The binder covered a patch formed by two helices and their connecting loop on the UPF0437 protein from the nifX-nifW intergenic region of Frankia alni. This surface was rich in acidic side chains, with hydrophobic and basic ones among them.

Target sequence: MTPEPPAPDTASRDAENLDAAAAQQRLRKLHSKATRLKLDLHDLAEDLPIGWEGLLDVARRTYDAYAEIALLEGLAEKETSR

Starting antibody Fv: VH: QVQLVQSGAEVKKPGSSVKVSCKASGYTLITETSSWVRQAPGQGLEYLGIIRISYGWTNYNEKFKGRVTITADKSTSTAYMELSSLRSEDTAVYYCARRIYDLSGDWKSKLVWGQGTMVTVSS VL: DVVMTQSPLSLPVTLGQPASISCRSSQSLVQLDGTNQLYWFQQRPGQSPRRLIYKTSNRDSGVPDRFSGSGSGTDFTLKISRVEAEDVGVYYCMQGYQSLRTFGQGTKLEIK

Folding the sequences together gives this model.
Amino acid sequence: MTPEPPAPDTASRDAENLDAAAAQQRLRKLHSKATRLKLDLHDLAEDLPIGWEGLLDVARRTYDAYAEIALLEGLAEKETSR
Amino acid sequence: QVQLVQSGAEVKKPGSSVKVSCKASGYTLITETSSWVRQAPGQGLEYLGIIRISYGWTNYNEKFKGRVTITADKSTSTAYMELSSLRSEDTAVYYCARRIYDLSGDWKSKLVWGQGTMVTVSS
Amino acid sequence: DVVMTQSPLSLPVTLGQPASISCRSSQSLVQLDGTNQLYWFQQRPGQSPRRLIYKTSNRDSGVPDRFSGSGSGTDFTLKISRVEAEDVGVYYCMQGYQSLRTFGQGTKLEIK
Repeated sequence: MTPEPPAPDTASRDAENLDAAAAQQRLRKLHSKATRLKLDLHDLAEDLPIGWEGLLDVARRTYDAYAEIALLEGLAEKETSR
Repeated sequence: QVQLVQSGAEVKKPGSSVKVSCKASGYTLITETSSWVRQAPGQGLEYLGIIRISYGWTNYNEKFKGRVTITADKSTSTAYMELSSLRSEDTAVYYCARRIYDLSGDWKSKLVWGQGTMVTVSS
Repeated sequence: DVVMTQSPLSLPVTLGQPASISCRSSQSLVQLDGTNQLYWFQQRPGQSPRRLIYKTSNRDSGVPDRFSGSGSGTDFTLKISRVEAEDVGVYYCMQGYQSLRTFGQGTKLEIK
């Protein structure tokens, strides 16, 4: 429960809507990428010990994708709770 | 439905190299891993190696590590296996395989295979 | 290297009867998580190999349930509960325990 801020003027709302739409589009792309990375991790795990040399690379890419998702979801939640 | 199409049969002289291609098509789910095996006439299966396509990471059977090179082109969904310094005992059918998953629940896997590429090494 | 030994090497079977193929590894195939890294492949005459079973007992998608795998450690079995004409071919086991994957020598299944 947060107090509603004063309504911005029309130009500010349009700018906020564009920012929110861009963040949502970026978030959708990141979720799609993260889904492929989850599959890569699963597939790598099925082949172990073959492929252990690449484990850190796959893990780093997966971590980076989910870390950015978490950041963007935190920003989107902050936007809507205003 | 995933299909793997390999390049055509080749006849090679000892000491030369061969490069076999394997293109994935007709797909909805793509794994990153492409593996390779061979089968000499009348013999069993022998593992050559594997590539993780987008990452370029490879692992080779030590028997072939100095002579086998596996590469890939993610943009065309094609993997390649090159075997150098060919000998008569390298005469075999070469197969590529890729794993796919059924994501409808328990992620059951399935291997899809290419049709095989006959490589004949003779003087 | 992990050596995979199959028996029998030749298996004539009457249509509709069960078939059983054994595979023994020179080392235990048990992973720390308790799974056994043993795989079964079928190669019909003139065709590419087809995986039937992964990690001892899991059927690949689309494999009929008349095929089953079992075993643990060093001793593994592929069973076909009722052999059909389409089951003719050579069956291979493979270990995936070490980075070097190795296959058994094959079992040729024929209809009597």

All structures described here were predicted by computer, and every outcome came from evaluating the modelled interface, with nothing measured. Numbering runs sequentially along each chain. Binder residues carry the label VH or VL, and unlabelled residues belong to the target. Each round changed the parent sequence, meaning the best design up to that point.

Round 1 made the change VH Y55T in CDR-H2, where the tyrosine had hydrogen-bonded to D40 and rested against D40, D57 and V58. The variant ranked better and became the parent sequence. Threonine kept only the D57 contact, while VH T31 reached L39 and VH K74 came near the similarly charged R61. Perhaps the smaller side chain let the loop settle more comfortably against the helices.

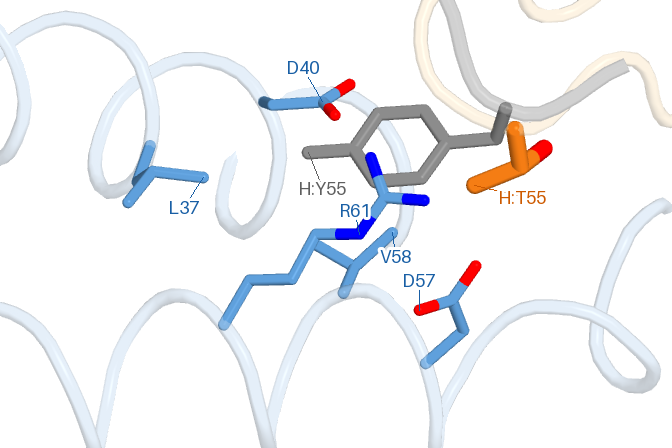
VH Y55T, with the old side chain gray, the new one orange, and target residues including D40, D57 and V58 blue. Each close-up shows one of several predicted models, with close polar atoms joined by dashes; some don't hold up in repeat predictions, and the text doesn't count them.

Round 2 tried VL S99M, replacing a CDR-L3 serine that had no consistent contact. The ranking hardly moved, and the parent sequence stayed. Methionine lay against I50, but VL R101 lost its salt bridge to D47, which may have cancelled the gain.

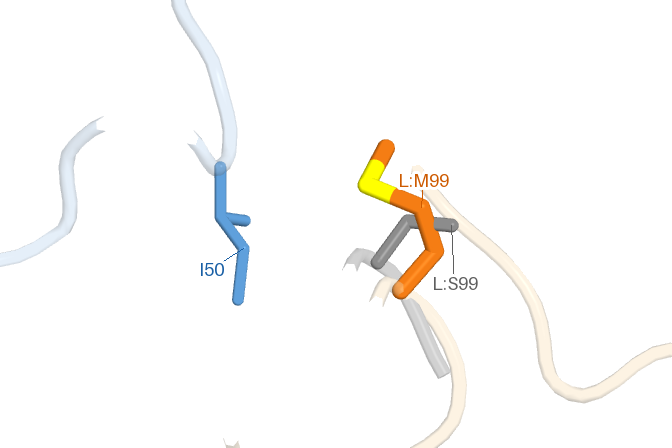
VL S99M beside target I50.

In round 3, VH W107F replaced a CDR-H3 tryptophan that lay across K38, L39 and H42. This probably ranked worse and was dropped. Phenylalanine touched only H42, and the salt bridge from VL R101 to D47 disappeared, although VH T28 gained a backbone hydrogen bond to R36. In this parent sequence, the broader ring may have helped steady the interface.

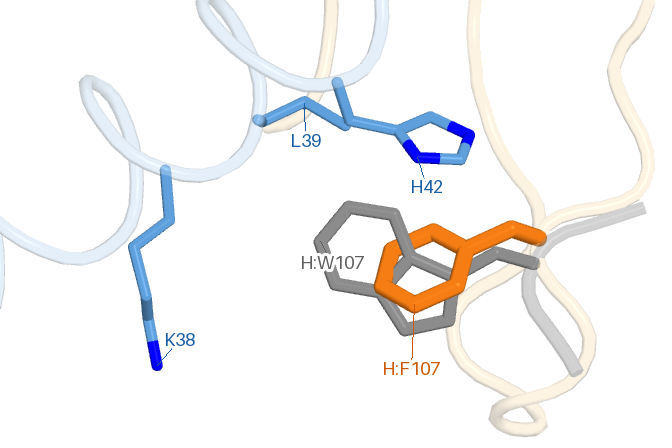
VH W107F with target K38, L39 and H42.

Round 4 introduced VH S54R in CDR-H2. The serine had hydrogen-bonded to D40 and, through its backbone, to R61. The variant ranked worse, and the complex could not be modelled reliably. Although arginine could in principle pair with D40, it may have been too long for this site.

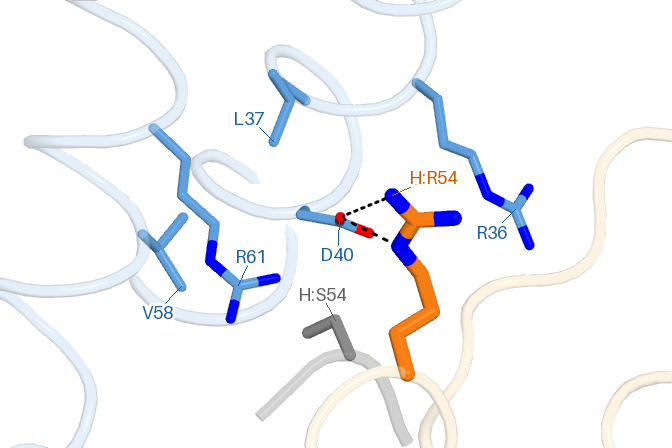
VH S54R near target D40, V58 and R61.

VH L29Y, in round 5, altered a CDR-H1 leucine that only grazed R36 and L39. It ranked about level with the parent sequence and was not kept. Tyrosine met T35 and L39, and contacts formed from VH R52 to D40, VH L103 to L39 and VL K55 to E46, while VH T31 left L39. The added contacts brought no evident benefit.

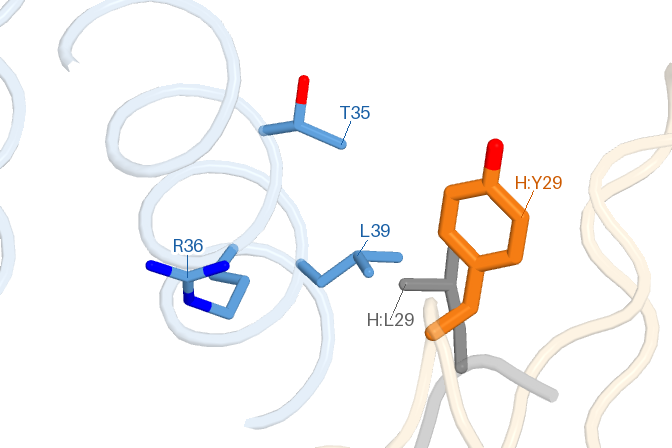
VH L29Y with target T35, R36 and L39.

Round 6 combined VH T31R, VH T33H, VH I50R and VH S54Y. In CDR-H1, VH T31 had touched L39 and D43, and VH T33 had hydrogen-bonded to D43. In CDR-H2, VH I50 had no stable partner, while VH S54 bonded to D40 and R61. The combination ranked far worse and gave no dependable placement on the target. Crowding by the larger side chains was plausible, but no single change could be blamed.

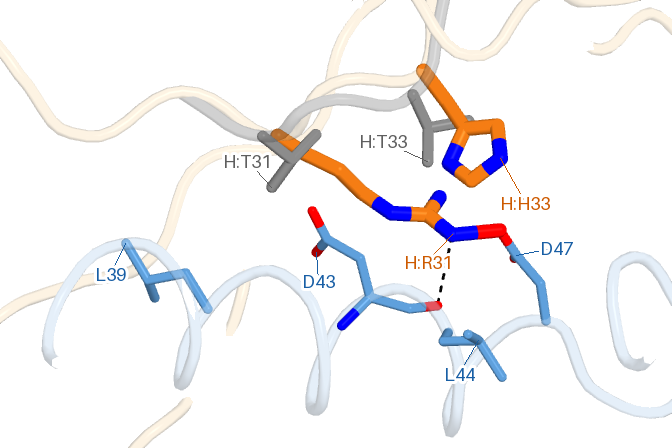
VH T31R and VH T33H near target L39, D43 and D47.

Round 7 tested VH S54H, again removing the serine bonded to D40 and R61. The result ranked worse, with the binder's placement uncertain. Together with the arginine and tyrosine variants, this suggested that the position needed a small side chain able to hydrogen-bond to D40.

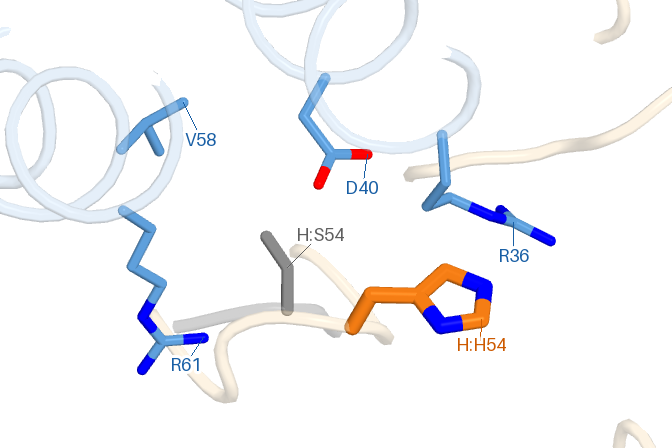
VH S54H near target D40, V58 and R61.

Round 8 made VH W107T, taking away the ring over K38, L39 and H42. It ranked worse. Threonine touched H42 and formed a backbone hydrogen bond to it. VH I30 gained L39 and VH T55 gained R61, but VH T31 lost L39 and D43, VH W57 lost I50, and VH E32 approached D40. Reduced coverage and repulsion between those two acids may have cost this parent sequence.

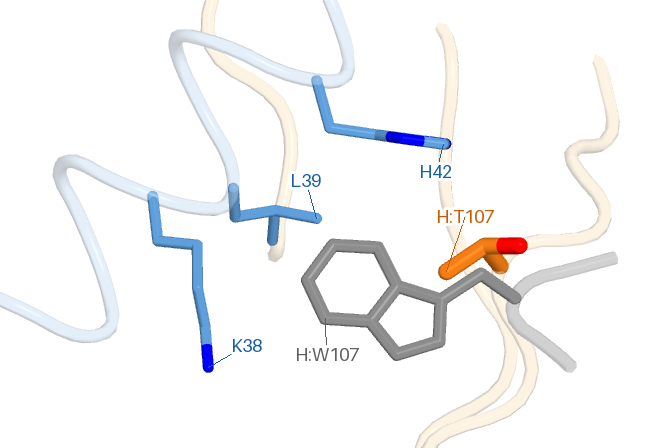
VH W107T with target K38, L39 and H42.

Round 9 brought together VH T28N, VH L29F, VH W107F and VL Q98T. The threonine had no regular contact, the leucine brushed R36 and L39, the tryptophan covered K38, L39 and H42, and the CDR-L3 glutamine skimmed I50. This set ranked far worse. Without a trustworthy model of the complex, contacts could not explain the drop or assign it to one change.

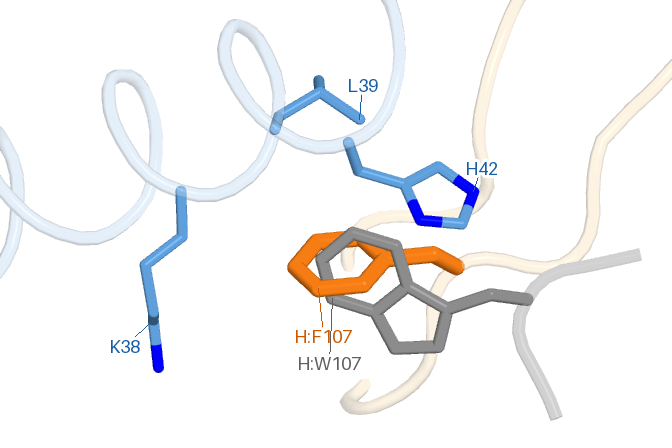
VH W107F, one of the round's changes, with target K38, L39 and H42.

In round 10, VH R99K exchanged the CDR-H3 arginine that formed salt bridges with D43 and D47. Lysine ranked better and was carried forward. It made the same salt bridges, so the contacts did not explain the improvement, though its slimmer charged tip may have fitted the acidic pair more easily.

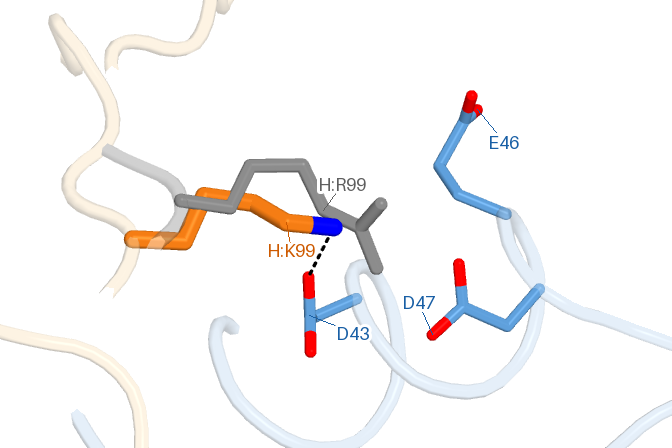
VH R99K facing target D43, E46 and D47.

Round 11 tried VH W57H in CDR-H2, where tryptophan had leaned on I50, G51 and E53 and hydrogen-bonded to E53. The ranking was essentially unchanged, so tryptophan stayed. Histidine touched E53 and G54, while VH T55 reached G54, VH N59 reached I50, and VL Q37 bonded to the L48 backbone. These neighbours may have compensated for the smaller ring.

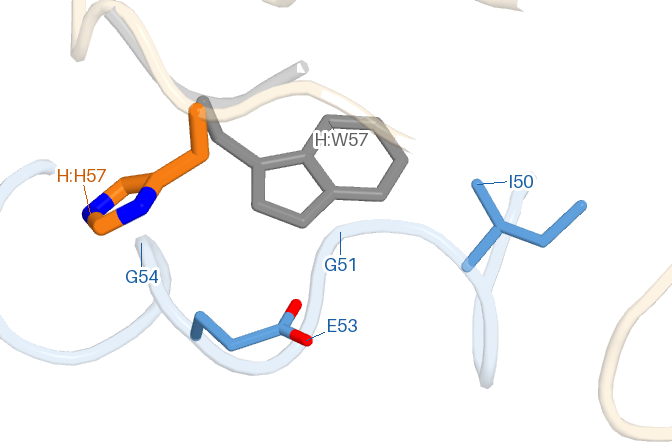
VH W57H with target I50, G51, E53 and G54.

Round 12 combined VH T28N, VH L29F and VH E32P in CDR-H1 with VL S99G. The threonine had grazed R36, the leucine had grazed R36 and L39, the glutamate had sat against D40, and the serine had no lasting contact. The variant ranked better, and all four changes entered the parent sequence.

Proline rested on D43, glycine brushed I50, and neither asparagine nor phenylalanine held a contact. VH I30 gained R36 and L39 and VH T55 gained R61, while VH T31 lost L39 and D43 and VH W57 lost I50. Removing an acid beside D40 and reshaping the loop were plausible benefits, but no change was tested alone.

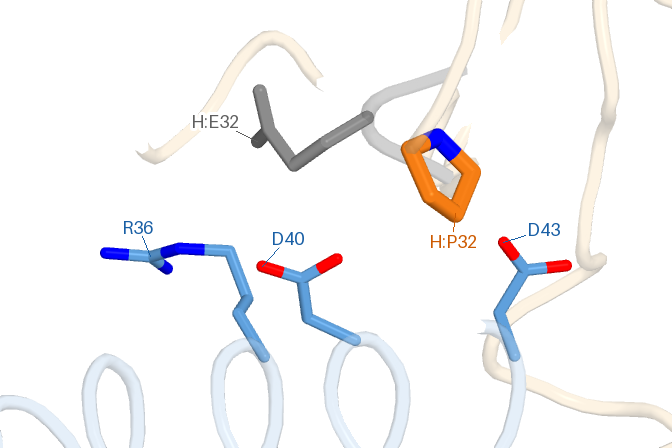
VH E32P, one of the round's changes, near target R36, D40 and D43.

Round 13 made VH T55Y, VH W107F, VL Q31N and VL Q37F. The threonine had touched D57 and R61, and the tryptophan had covered K38, L39 and H42, with a backbone hydrogen bond to H42. In CDR-L1, VL Q31 had skimmed L48 and P49, and VL Q37 had hydrogen-bonded to the backbone of E46 and L48. The set ranked worse.

VH Y55 met G54 and V58, VH F107 preserved the tryptophan's contacts, VL N31 had no steady partner, and VL F37 lay against L48 and P49. VH K99 gained packing against D43, but VH R52 lost its bond to the D40 backbone and VL K55 its packing against E46. Reversing round 1 or losing the hydrogen bonds could each have contributed.

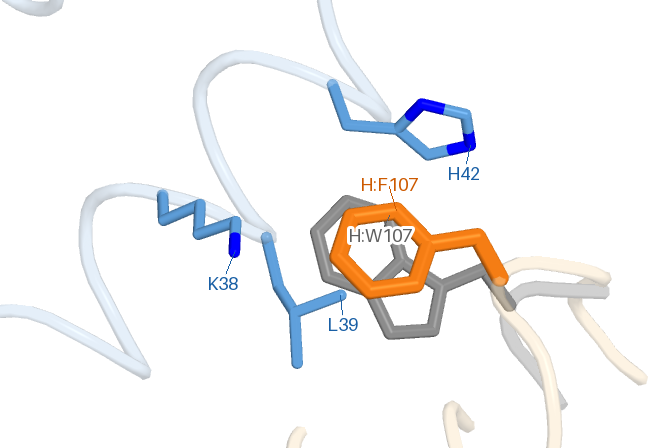
VH W107F, from this combination, beside target K38, L39 and H42.

Round 14 tested VL Q31K at the glutamine that lightly touched L48 and P49. It ranked about the same and was set aside. Lysine pressed against both residues and hydrogen-bonded to the L48 backbone, and VH F29 gained a backbone hydrogen bond to R36. Such bonds may have done little more than replace bonds to water.

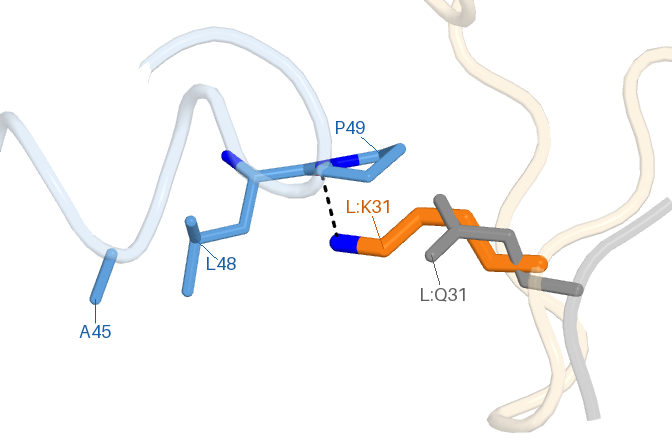
VL Q31K near target A45, L48 and P49.

Round 15 applied VH W107F alone to the current parent sequence, whose tryptophan spanned K38, L39 and H42 and bonded to H42 through its backbone. The ranking held roughly steady, and the change was not adopted. Phenylalanine touched only L39, VH F29 gained a backbone bond to R36, and VL K55 lost packing against E46. The changes kept since round 3 may have reduced reliance on the large ring.

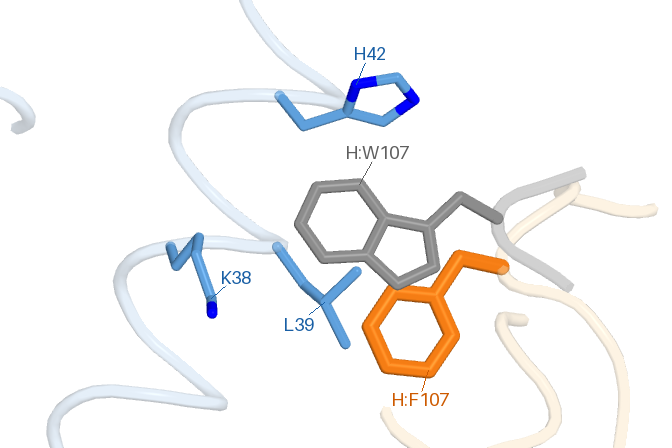
VH W107F alongside target K38, L39 and H42.

In round 16, VL Q31Y replaced the glutamine that brushed L48 and P49. It ranked neither clearly better nor worse, leaving the parent sequence in place. Tyrosine lay against both residues, but packing was lost between VL K55 and E46 and between VL R101 and I50. As with lysine, closer contact here seemed to add little.

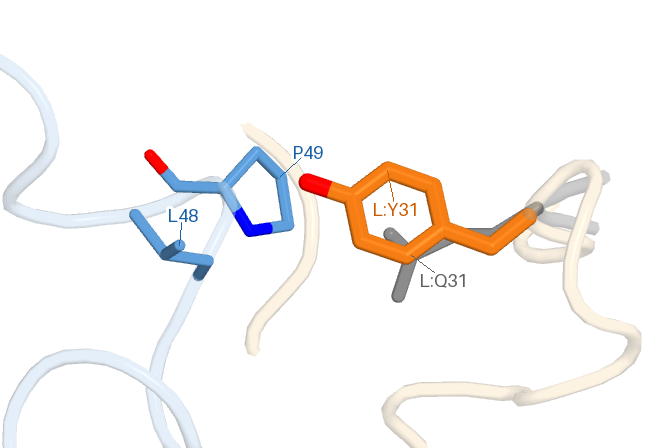
VL Q31Y beside target L48 and P49.

Round 17 made VH W107V, removing the ring that covered K38, L39 and H42. The variant ranked about equal to the parent sequence, which was retained. Valine merely grazed L39, supporting the inference that a large side chain here mattered less than in the earlier background.

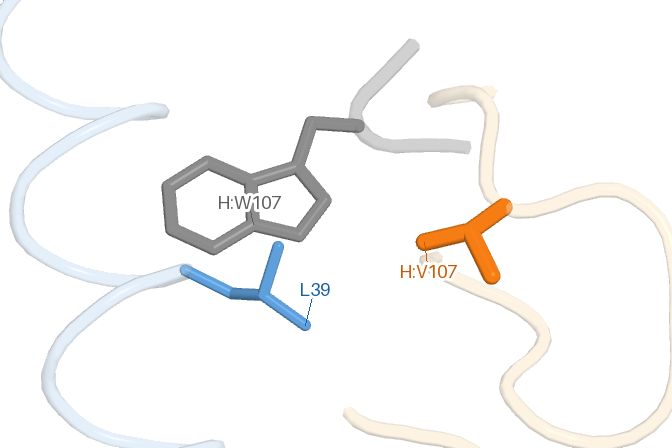
VH W107V near target L39, with the old binder laid onto the new pose.

The best design overall was therefore that of round 12, carrying VH T28N, VH L29F, VH E32P, VH Y55T, VH R99K and VL S99G. It ranked far better than the start, and its interface was predicted with moderate confidence.

Final sequence: VH: QVQLVQSGAEVKKPGSSVKVSCKASGYNFITPTSSWVRQAPGQGLEYLGIIRISTGWTNYNEKFKGRVTITADKSTSTAYMELSSLRSEDTAVYYCARKIYDLSGDWKSKLVWGQGTMVTVSS VL: DVVMTQSPLSLPVTLGQPASISCRSSQSLVQLDGTNQLYWFQQRPGQSPRRLIYKTSNRDSGVPDRFSGSGSGTDFTLKISRVEAEDVGVYYCMQGYQGLRTFGQGTKLEIK

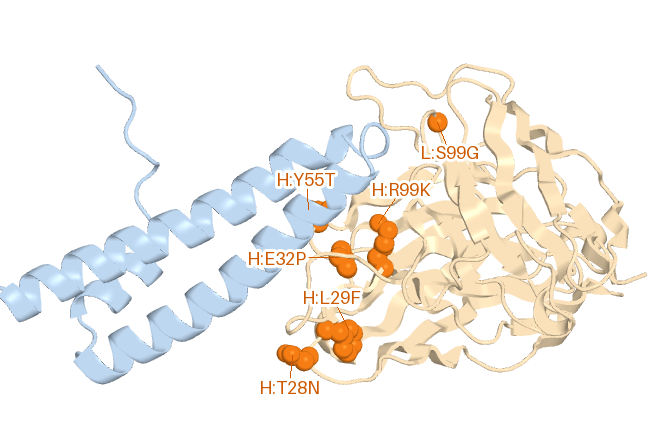
The whole final complex, with the target pale blue, the binder pale orange, and side chains that differ from the start as orange spheres.

The predictions favored a binder that met this target's acids with positive charge: VH R52 against D40, D43 and D47, lysine in preference to arginine at VH 99 against D43 and D47, VL K55 against E46, and VL R101 against D47. Around these, VH I30, VH Y101 and VH W107 supplied nonpolar surface near L39 and H42, while VH W57 and VL Y97 laid rings against the connecting loop. Many of these roles rested on modelled contacts alone.

The predictions also favored small hydroxyl side chains at VH 54 and VH 55. With support only from combined changes, they leaned toward proline over glutamate at VH 32 and a hydrogen-bonding glutamine at VL 37. The main things to avoid were bulk at VH 54 or VH 55 and, more tentatively, an acid beside D40. Extra contact at VL 31 or VL 99 brought no predicted advantage, and shrinking VH 107 was tolerated only in the later parent sequence.